Nanobody against a helical sensor of ECF-type sigma factor: optimization notebook

The target is a sensor of ECF-type sigma factor from Flavobacteriaceae; the chain used here may be one domain of it. All structures and binding outcomes below come from computation, not from experiment, so whether any of these designs really binds is unknown.

Target sequence: MNKLLYIGMLAAMLMTSAVFYGQNKPDRNKLKALKVAFFTERLSLSAKEAEVFWPLYNEYEEKKESLREREKSEIYEKLKNAESISESEAQNLLQQYLELEEQQEELDNEYFNRIAKTITARKTLMMFRAEYEFRRQLIKRYSEKQSGRRN

The binder is a nanobody of 122 residues, numbered sequentially along the chain rather than by an antibody scheme.

Starting design: QVQLVESGGGLVQAGGSLRLSCAASGSTFSDYAYGWYRQAPGKQRELVAVIVDADVTKYADSVEGRSTISSDNAKNTVYLQLSSLKPEDTAVYYCNALLLSSLFSDDDDDYWGQGTQVTVSS

The predicted pose of the binder on its target:
């Protein structure tokens, strides 16, 4: 029966996709877990604070990355041919750019205020410092890894 | 997979400046640390500078104070500005992208560009 074969093919494709995503997901989960440990220690998050903070922070990061991808696909990719677009197209593209910049500012304002309400404004400022310090740790590990490769 | 294309090399007199560019394509730019390396004839390839995200950098001692690494996430491009160039800066300059999650494993999960020649005349 064609429906049974179709369902079997869909299940196989879903299982294959899950295997591929599972293999890539552990690497991103490792980096995320290290960030969680680093922030929790640096911000002195209580268990209650962490329960509310991390969903908010992760949601912010996901939305921020989505806006970055939209800016790339909707603005920068079209700018590769800027000499050939009409003034009307350029005006529309400029408005899209300005709207994306506004959305990024609104996202920051919304989430940083919500985070401050959850963990305090002081810890929210410490979060900005922790983000910078975490990236410094990544560079330190980069240097250590590259030194090991020079054997 | 990630593809890296360097540009901006060339011939320059000592004391001059160059800006190298590395255009990245094929994956999410923010998942990687980006490094500039160079290799002079007969020497081992060496790190020049590395950037994580837009603002956290490290430089080799040999170029500290004379170089600036930067990135433009929207353009998926990493830059190396070299100034006060010396004949010993003559090398092929390579861009490297290393997956950040691999910093916590033994695997070397990175990509290299083809290189761009920088020649500094005295």
């Amino acid at each position: 029966m064609n429906k049974l074969l179709y369902i079997g093919m869909l299940a196989a494709m879903l299982m294959t996709s899950a295997v591929f995503y599972g293999q890539n997901k552990p690497d991103r989960n490792k980096l995320k877990a290290l960030k969680v440990a680093f922030f929790t220690e640096r911000l002195s998050l209580s268990a209650k604070e962490a329960e509310v903070f991390w969903p908010l922070y992760n949601e912010y990061e996901e939305k921020k990355e989505s806006l970055r991808e939209r800016e790339k696909s909707e603005i920068y990719e079209k700018l590769k041919n800027a000499e050939s677009i009409s003034e009307s197209e350029a005006q529309n593209l400029l408005q899209q750019y300005l709207e994306l910049e506004e959305q990024q500012e609104e996202l920051d304002n919304e989430y940083f205020n919500r985070i401050a309400k959850t963990i305090t404004a002081r810890k929210t400022l410490m979060m900005f410092r922790a983000e910078y310090e975490f990236r410094r740790q990544l560079i330190k590990r980069y240097s250590e890894k590259q030194s090991g490769r020079r054997n | 997979q990630v593809q890296l294309v360097e540009s901006g090399g060339g011939l320059v007199q000592a004391g001059g400046s160059l800006r190298l560019s590395c255009a990245a394509s094929g994956s999410t730019f923010s998942d990687y640390a980006y490094g500039w390396y160079r290799q002079a004839p007969g020497k081992q390839r060496e790190l020049v500078a590395v950037i994580v995200d837009a603002d956290v950098t490290k430089y080799a001692d040999s170029v500290e104070g004379r170089s600036t690494i930067s990135s433009d996430n929207a353009k998926n491009t990493v830059y190396l500005q070299l100034s006060s160039l010396k004949p010993e800066d003559t090398a092929v300059y390579y861009c490297n992208a290393l997956l950040l999650s691999s910093l916590f494993s033994d695997d070397d999960d990175d990509y290299w560009g083809q290189g761009t020649q920088v020649t500094v005349s005295s």

In the starting model, the nanobody sits across helices of the target and a short loop after them. The target surface is strongly basic (R28, K30, R135, R136, R141, K145), with greasy patches at L31, L34, L138 and I139 and an aromatic residue, Y142, in the middle. Binder CDR2 lies along R135, I139 and Y142: V50, V52 and V56 pack there, while D53 and D55 form salt bridges with R135. Binder CDR3 reaches further, with L100, L103 and F104 over the greasy patches, S101 against D27, and D108 and D110 near K145 and R149. In CDR1, D31 pairs with R28 and A33 rests on Y142. Each step below tests a mutation on the parent, meaning the best design so far.

Step 1. The mutation is V50->A, in CDR2. Predicted affinity is higher than the parent's, and A50 is carried forward. Both the old valine and the new alanine pack on target I139 and Y142, so the partners stay the same while the side chain shrinks. Nearby, the backbone of binder G35 gains an H-bond to Y142, and Y37 now packs on Y142 and Q146. A smaller residue probably lets the nanobody settle closer around Y142.

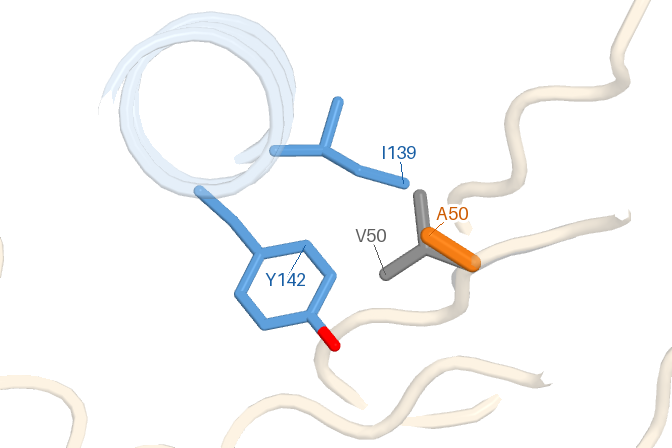
V50->A in close-up, with the old side chain gray, the new one orange and target residues I139 and Y142 blue. The close-ups each come from a single predicted structure, whose polar contacts are dashed; a bond that most other predictions lack is treated as absent in the text.

Step 2. Two mutations come together: V56->T in CDR2 and N96->R in CDR3. The pair outperforms the parent in silico, and both are kept. V56 packs on target Y132, R135, R136 and I139; T56 keeps only R135 and I139. N96 makes H-bonds to Y142 and Q146, whereas the longer R96 reaches the backbone of K145 and Q146 with its side chain, and its own backbone bonds to Y142. The new polar reach of R96 may matter, but the two mutations are not separated here.

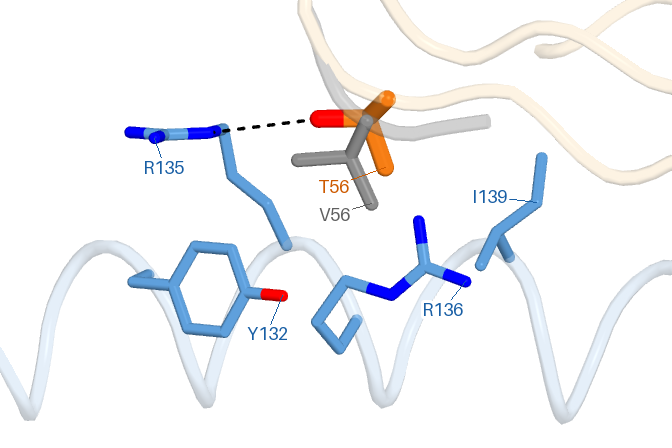
V56->T beside target residues Y132, R135, R136 and I139.

Step 3. S101->G changes the CDR3 tip. The mutant ranks higher than the parent, and G101 is retained. S101 packs on target K30 and L31; G101 has no side chain to do so, but its backbone forms an H-bond to D27. In CDR1, S27 and D31 gain H-bonds to N24, while L100, L103 and F104 each give up a packing contact. Glycine's small size and flexibility plausibly allow this closer approach to D27.

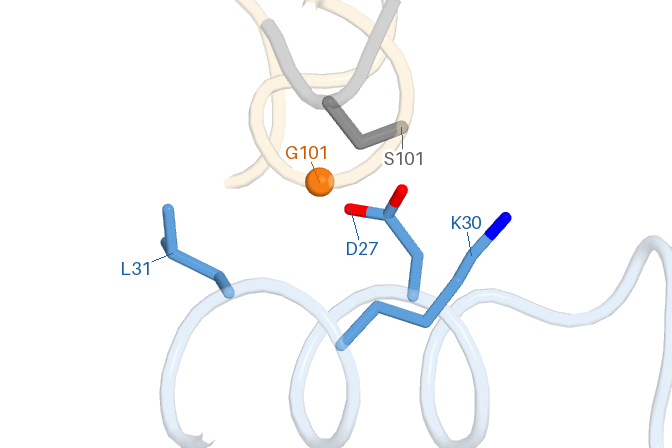
S101->G beside target residues D27, K30 and L31.

Step 4. D108->E lengthens an acidic side chain late in CDR3. Predicted affinity is essentially unchanged, so the parent stays, with D108. The aspartate has no lasting contact with the target in this parent, while the glutamate forms a salt bridge with K145. The extra length probably explains the reach, but the added charge pair brings no visible benefit. K145 lies in a loop, and the contacts alone do not say why the pairing counts for so little.

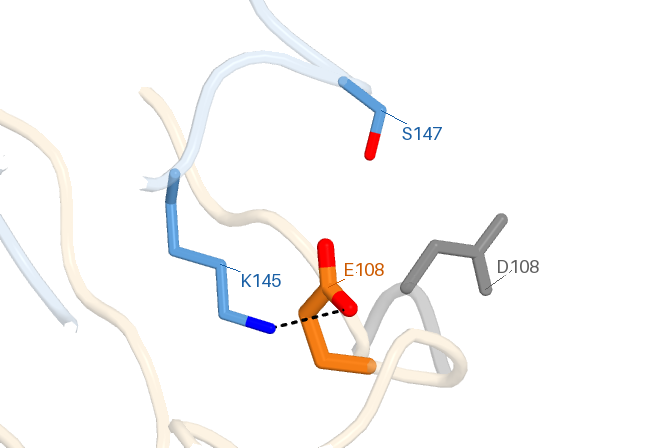
D108->E beside target residues K145 and S147.

Step 5. R96->Y replaces the CDR3 arginine with an aromatic residue. It underperforms the parent by a wide margin in silico, and R96 stays. Y96 packs on target Y142 and Q146 and makes an H-bond to Q146, so the local contacts look respectable. The whole pose shifts, however: the CDR1 contacts of S27 and D31 with N24 disappear, and binder R19 ends up close to K80, like charge near like charge. The flat, bulky ring is probably a poor substitute for a slim, charged arginine here.

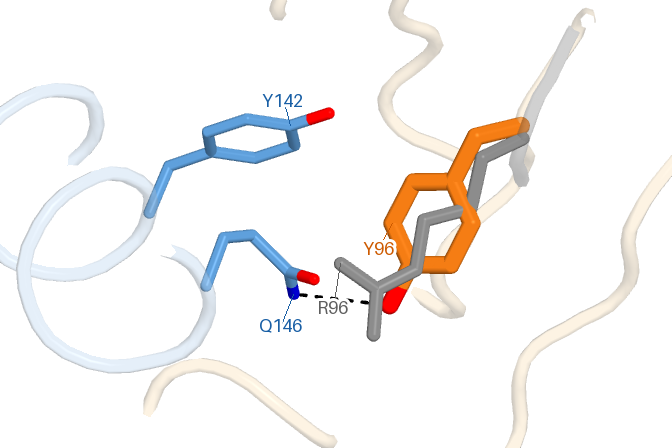
R96->Y beside target residues Y142 and Q146, with the old binder laid onto the new pose.

Step 6. D53->E and A54->P arrive together in CDR2. The double mutant ranks higher than the parent, and both mutations are carried forward. D53 forms a salt bridge with target R135; E53 makes only marginal contact with it. A54 touches nothing lasting, whereas P54 packs on R135, joined by V52, and T56 adds packing on R136. One H-bond, from K58 to S143, is lost. The gain may come from trading a charge pair for packing along R135, though neither mutation is tested alone.

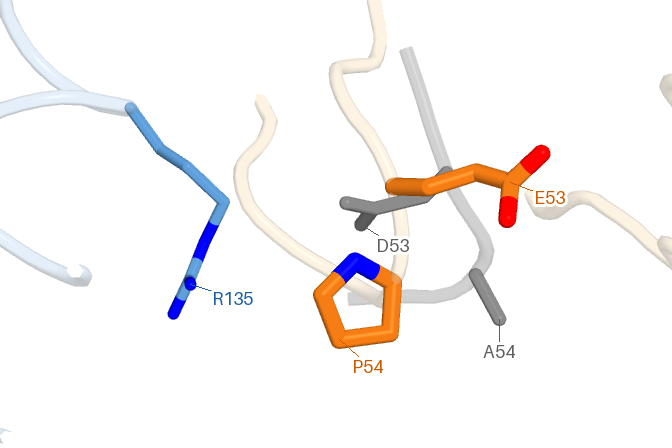
D53->E/A54->P beside target residue R135.

Step 7. D108->E is tried again, now on the new parent. Once more predicted affinity is about level, and D108 stays. This time the contacts run the other way: D108 holds the salt bridge with target K145, and E108 loses it, leaving only a faint contact with Q146. Across both tests the salt bridge appears or vanishes without moving the prediction, which suggests that this charge pair contributes little.

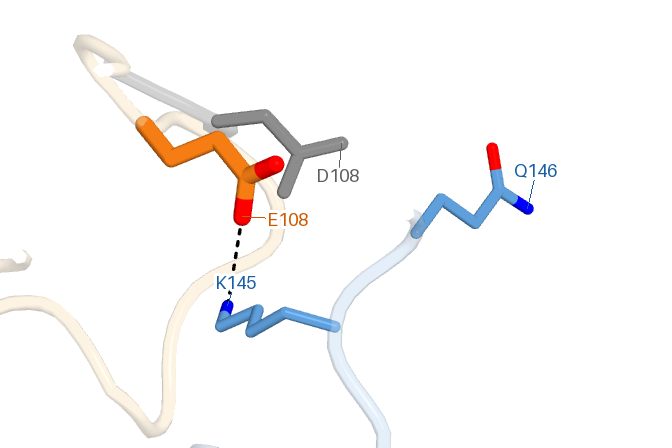
D108->E on the newer parent, beside target residues K145 and Q146.

Step 8. T56->D puts an acid in the middle of CDR2. Predicted affinity is far lower, and T56 remains. The parent's threonine makes an H-bond to target R135 and packs on R135, R136 and I139. D56 gains a salt bridge with R135 but drops the packing on R136 and I139; elsewhere, D31 loses its contacts with N24. A charged side chain is likely a poor neighbor for greasy I139, and the new charge pair does not make up for it.

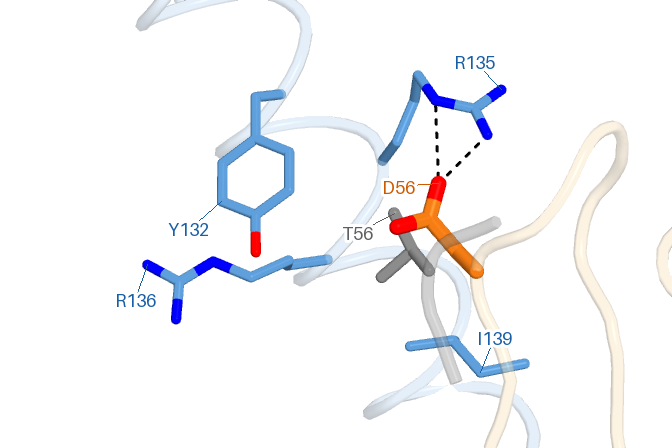
T56->D beside target residues Y132, R135, R136 and I139.

Step 9. S27->Y and A33->I enlarge two CDR1 residues at once. The double mutant ranks far lower than the parent, and neither mutation is kept. S27 makes an H-bond to target N24, and Y27 finds no lasting partner. A33 packs on Y142, and I33 adds I139 to that. D31 also loses N24 and now lies near D27, acid beside acid. Extra bulk in CDR1 may push the loop off N24, but which of the two is responsible stays open.

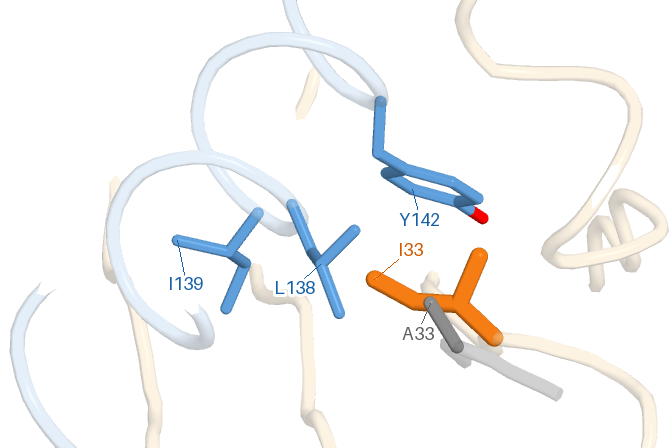
A33->I beside target residues L138, I139 and Y142.

Step 10. G101->S restores the original serine at the CDR3 tip. It underperforms the parent in silico, so G101 stays. The backbone H-bond from G101 to target D27 is replaced by side-chain packing on D27 and K30. L100 and L103 gain packing on L138 and K145, yet S27 and D31 lose their H-bonds to N24. This agrees with step 3: even a small side chain at this position seems to cost the close approach.

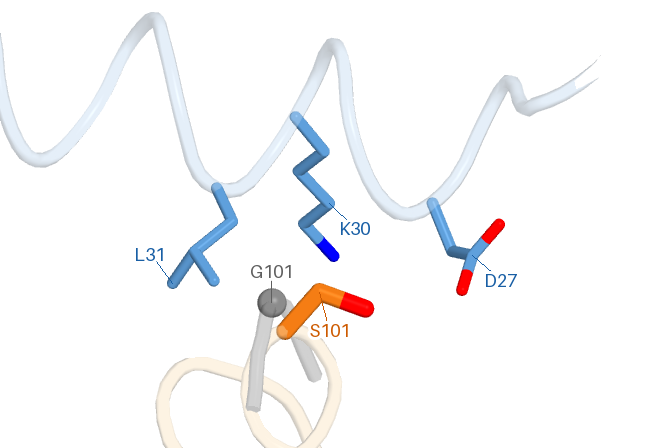
G101->S beside target residues D27, K30 and L31.

Step 11. D31->S and G101->R are made together, in CDR1 and CDR3. Predicted affinity falls far below the parent's, and both are dropped. D31 holds target R28 by a salt bridge and N24 by an H-bond; S31 holds neither. R101 packs on D27, but the backbone H-bond of G101 is gone. Serine has no charge to offer R28, which is a likely part of the loss, although the larger residue at 101 may share in it.

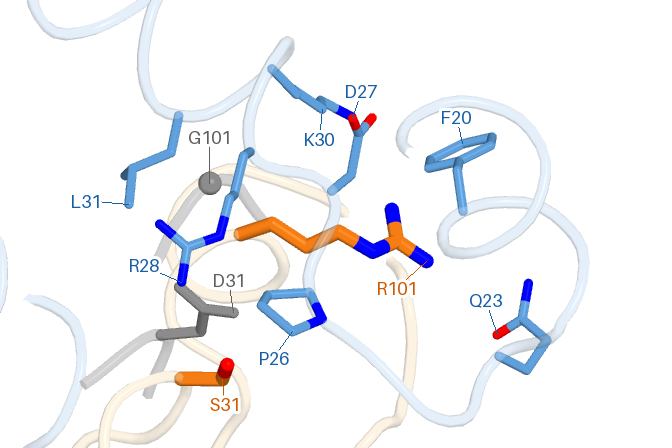
G101->R/D31->S among target residues including N-terminal helix positions D27, R28, K30 and L31.

Step 12. G35->M places a long side chain where CDR1 has glycine. The mutant ranks far lower than the parent, and G35 is kept. In the parent, the backbone of G35 makes an H-bond to target Y142. For M35 the modelling settles on no trustworthy placement, so its contacts cannot be read. Methionine's bulk beside Y142 is a plausible cause.

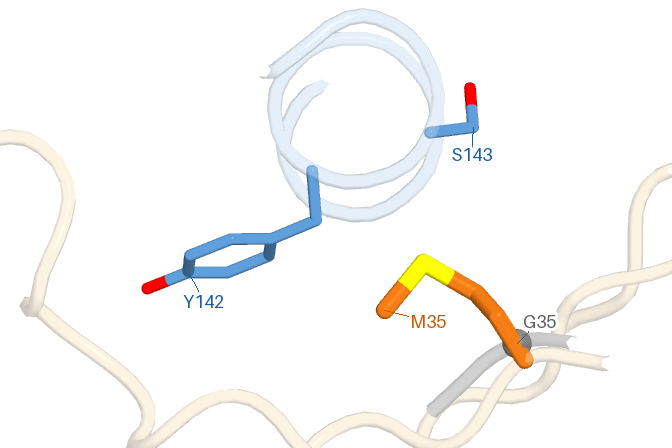
G35->M beside target residues Y142 and S143.

Step 13. F29->W swaps one aromatic for a larger one in CDR1. The result is a tie with the parent, and F29 stays. F29 only grazes target K72, and W29 has no lasting contact at all. Binder N73 loses an H-bond to K72, without visible cost. The position appears to lie at the margin of the interface, where a change of ring matters little.

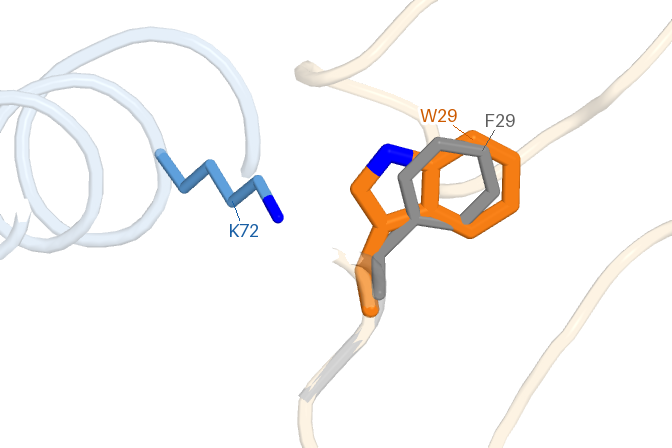
F29->W beside target residue K72.

Step 14. L99->R and G101->N change two neighboring CDR3 residues. Together they rank lower than the parent, and neither is adopted. L99 packs on target N24 and D27; R99 loses both. N101 packs on L31 but gives up the backbone H-bond to D27, and the CDR1 H-bonds to N24 and R28 go as well. Losing the leucine's packing probably hurts, but the two mutations cannot be told apart.

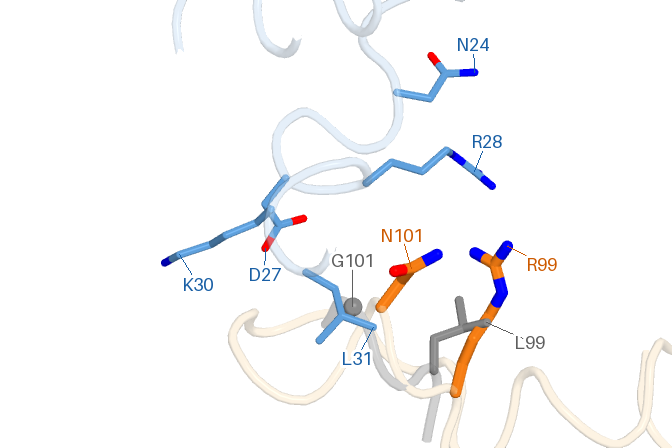
G101->N/L99->R beside target residues N24, D27, R28, K30 and L31.

Step 15. L103->W puts a large aromatic at the center of CDR3. Predicted affinity is far lower, and L103 stays. The leucine packs on target L138 and Y142, and its backbone makes H-bonds to R141 and K145. W103 still packs on L138 and adds R141, but loses Y142 and both backbone bonds. CDR1 also lets go of N24. The indole is probably too big for the space the leucine fills.

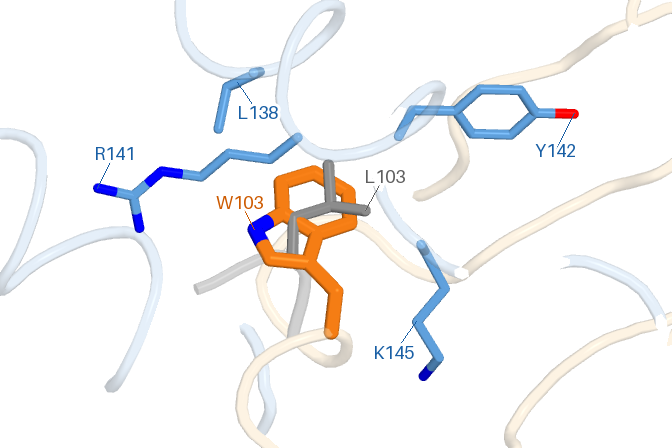
L103->W beside target residues L138, R141, Y142 and K145.

Step 16. D31->E keeps the charge in CDR1 and adds length. The mutant ranks lower than the parent, so D31 stays. D31 joins a salt bridge with target R28 to an H-bond with N24; E31 has only a weak touch on R28. The H-bonds of S27, T28 and G101 are lost too. With the charge unchanged, the extra length is the likely problem.

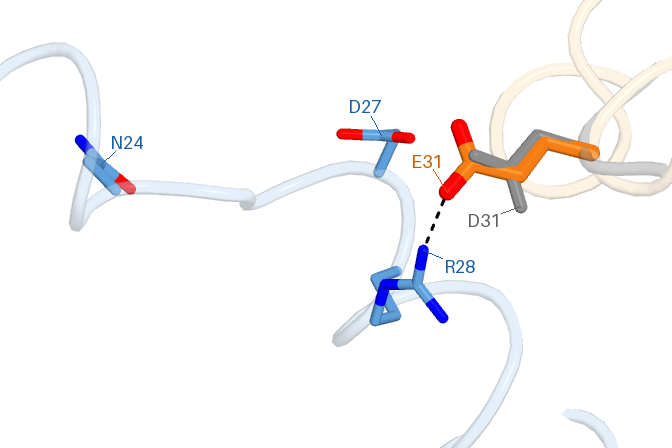
D31->E beside target residues N24, D27 and R28.

Step 17. A50->V brings back the original CDR2 valine. It underperforms the parent in silico, and A50 is kept. Both residues pack on target I139 and Y142, and the only other changes are packing gained by L103 on K145 and lost by K58 on S143. The contacts hardly explain the drop, but it mirrors step 1, and the valine's larger size is the simplest suspect.

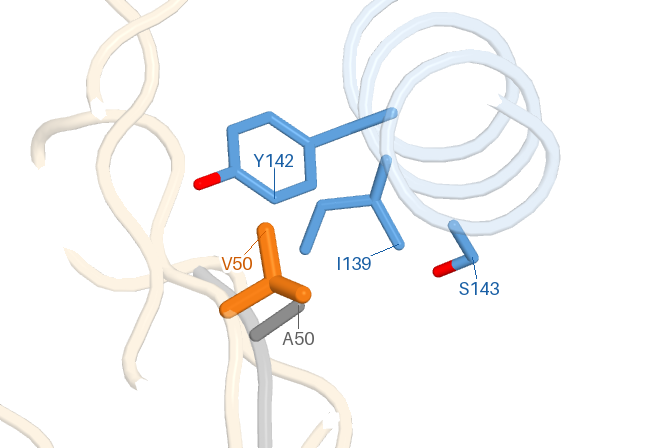
A50->V beside target residues I139, Y142 and S143.

Step 18. D107->E lengthens another CDR3 acid. Predicted affinity holds level, and D107 stays. D107 has no lasting target contact, while E107 forms a salt bridge with K30. As at 108, an added charge pair at this position brings no predicted gain.

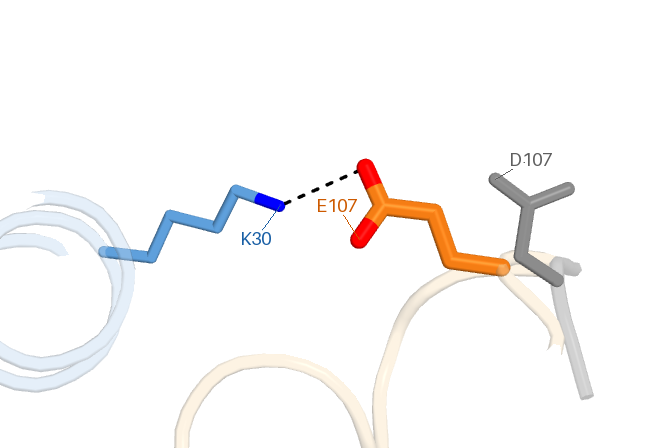
D107->E beside target residue K30.

The best design is the parent set at step 6, which carries V50->A, D53->E, A54->P, V56->T, N96->R and S101->G. Its predicted affinity is far higher than the starting design's, and its modelled pose is confident.

Final design: QVQLVESGGGLVQAGGSLRLSCAASGSTFSDYAYGWYRQAPGKQRELVAAIVEPDTTKYADSVEGRSTISSDNAKNTVYLQLSSLKPEDTAVYYCRALLLGSLFSDDDDDYWGQGTQVTVSS

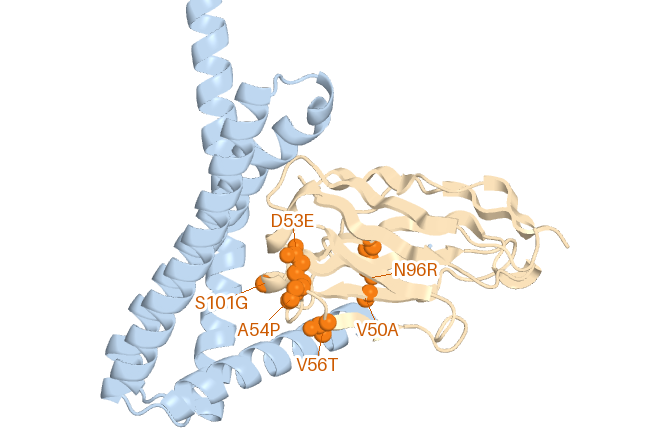
The whole final complex, with the target pale blue, the binder pale orange and the side chains that differ from the start shown as orange spheres.

What this target wants, as far as the predictions go, is a close fit around Y142 and I139 and a precise hold on N24, D27 and R28. Around Y142, they favor small binder residues: alanine over valine at 50, in both directions of the test, and glycine over methionine at 35. At 56, threonine, which combines an H-bond to R135 with packing on I139, is favored over aspartate; its advantage over valine is unproven, since it arrived with N96->R. At 96, arginine is clearly favored over tyrosine.

At the N-terminal helix, D31 suits R28 and N24, and glutamate is a poorer stand-in despite its equal charge. Glycine at 101 is favored over serine in two separate tests, while arginine and asparagine there were tried only alongside other mutations. In CDR3, L103 should stay a leucine over L138 and Y142, and L99 probably belongs against N24 and D27. P54 packs well along R135, but its benefit is not separated from that of E53.

The main thing to avoid is bulk where the fit is close. It is also unwise to count on added salt bridges just because the surface is basic: at 107 and 108 they change nothing visible, and at 56 one accompanies a large loss.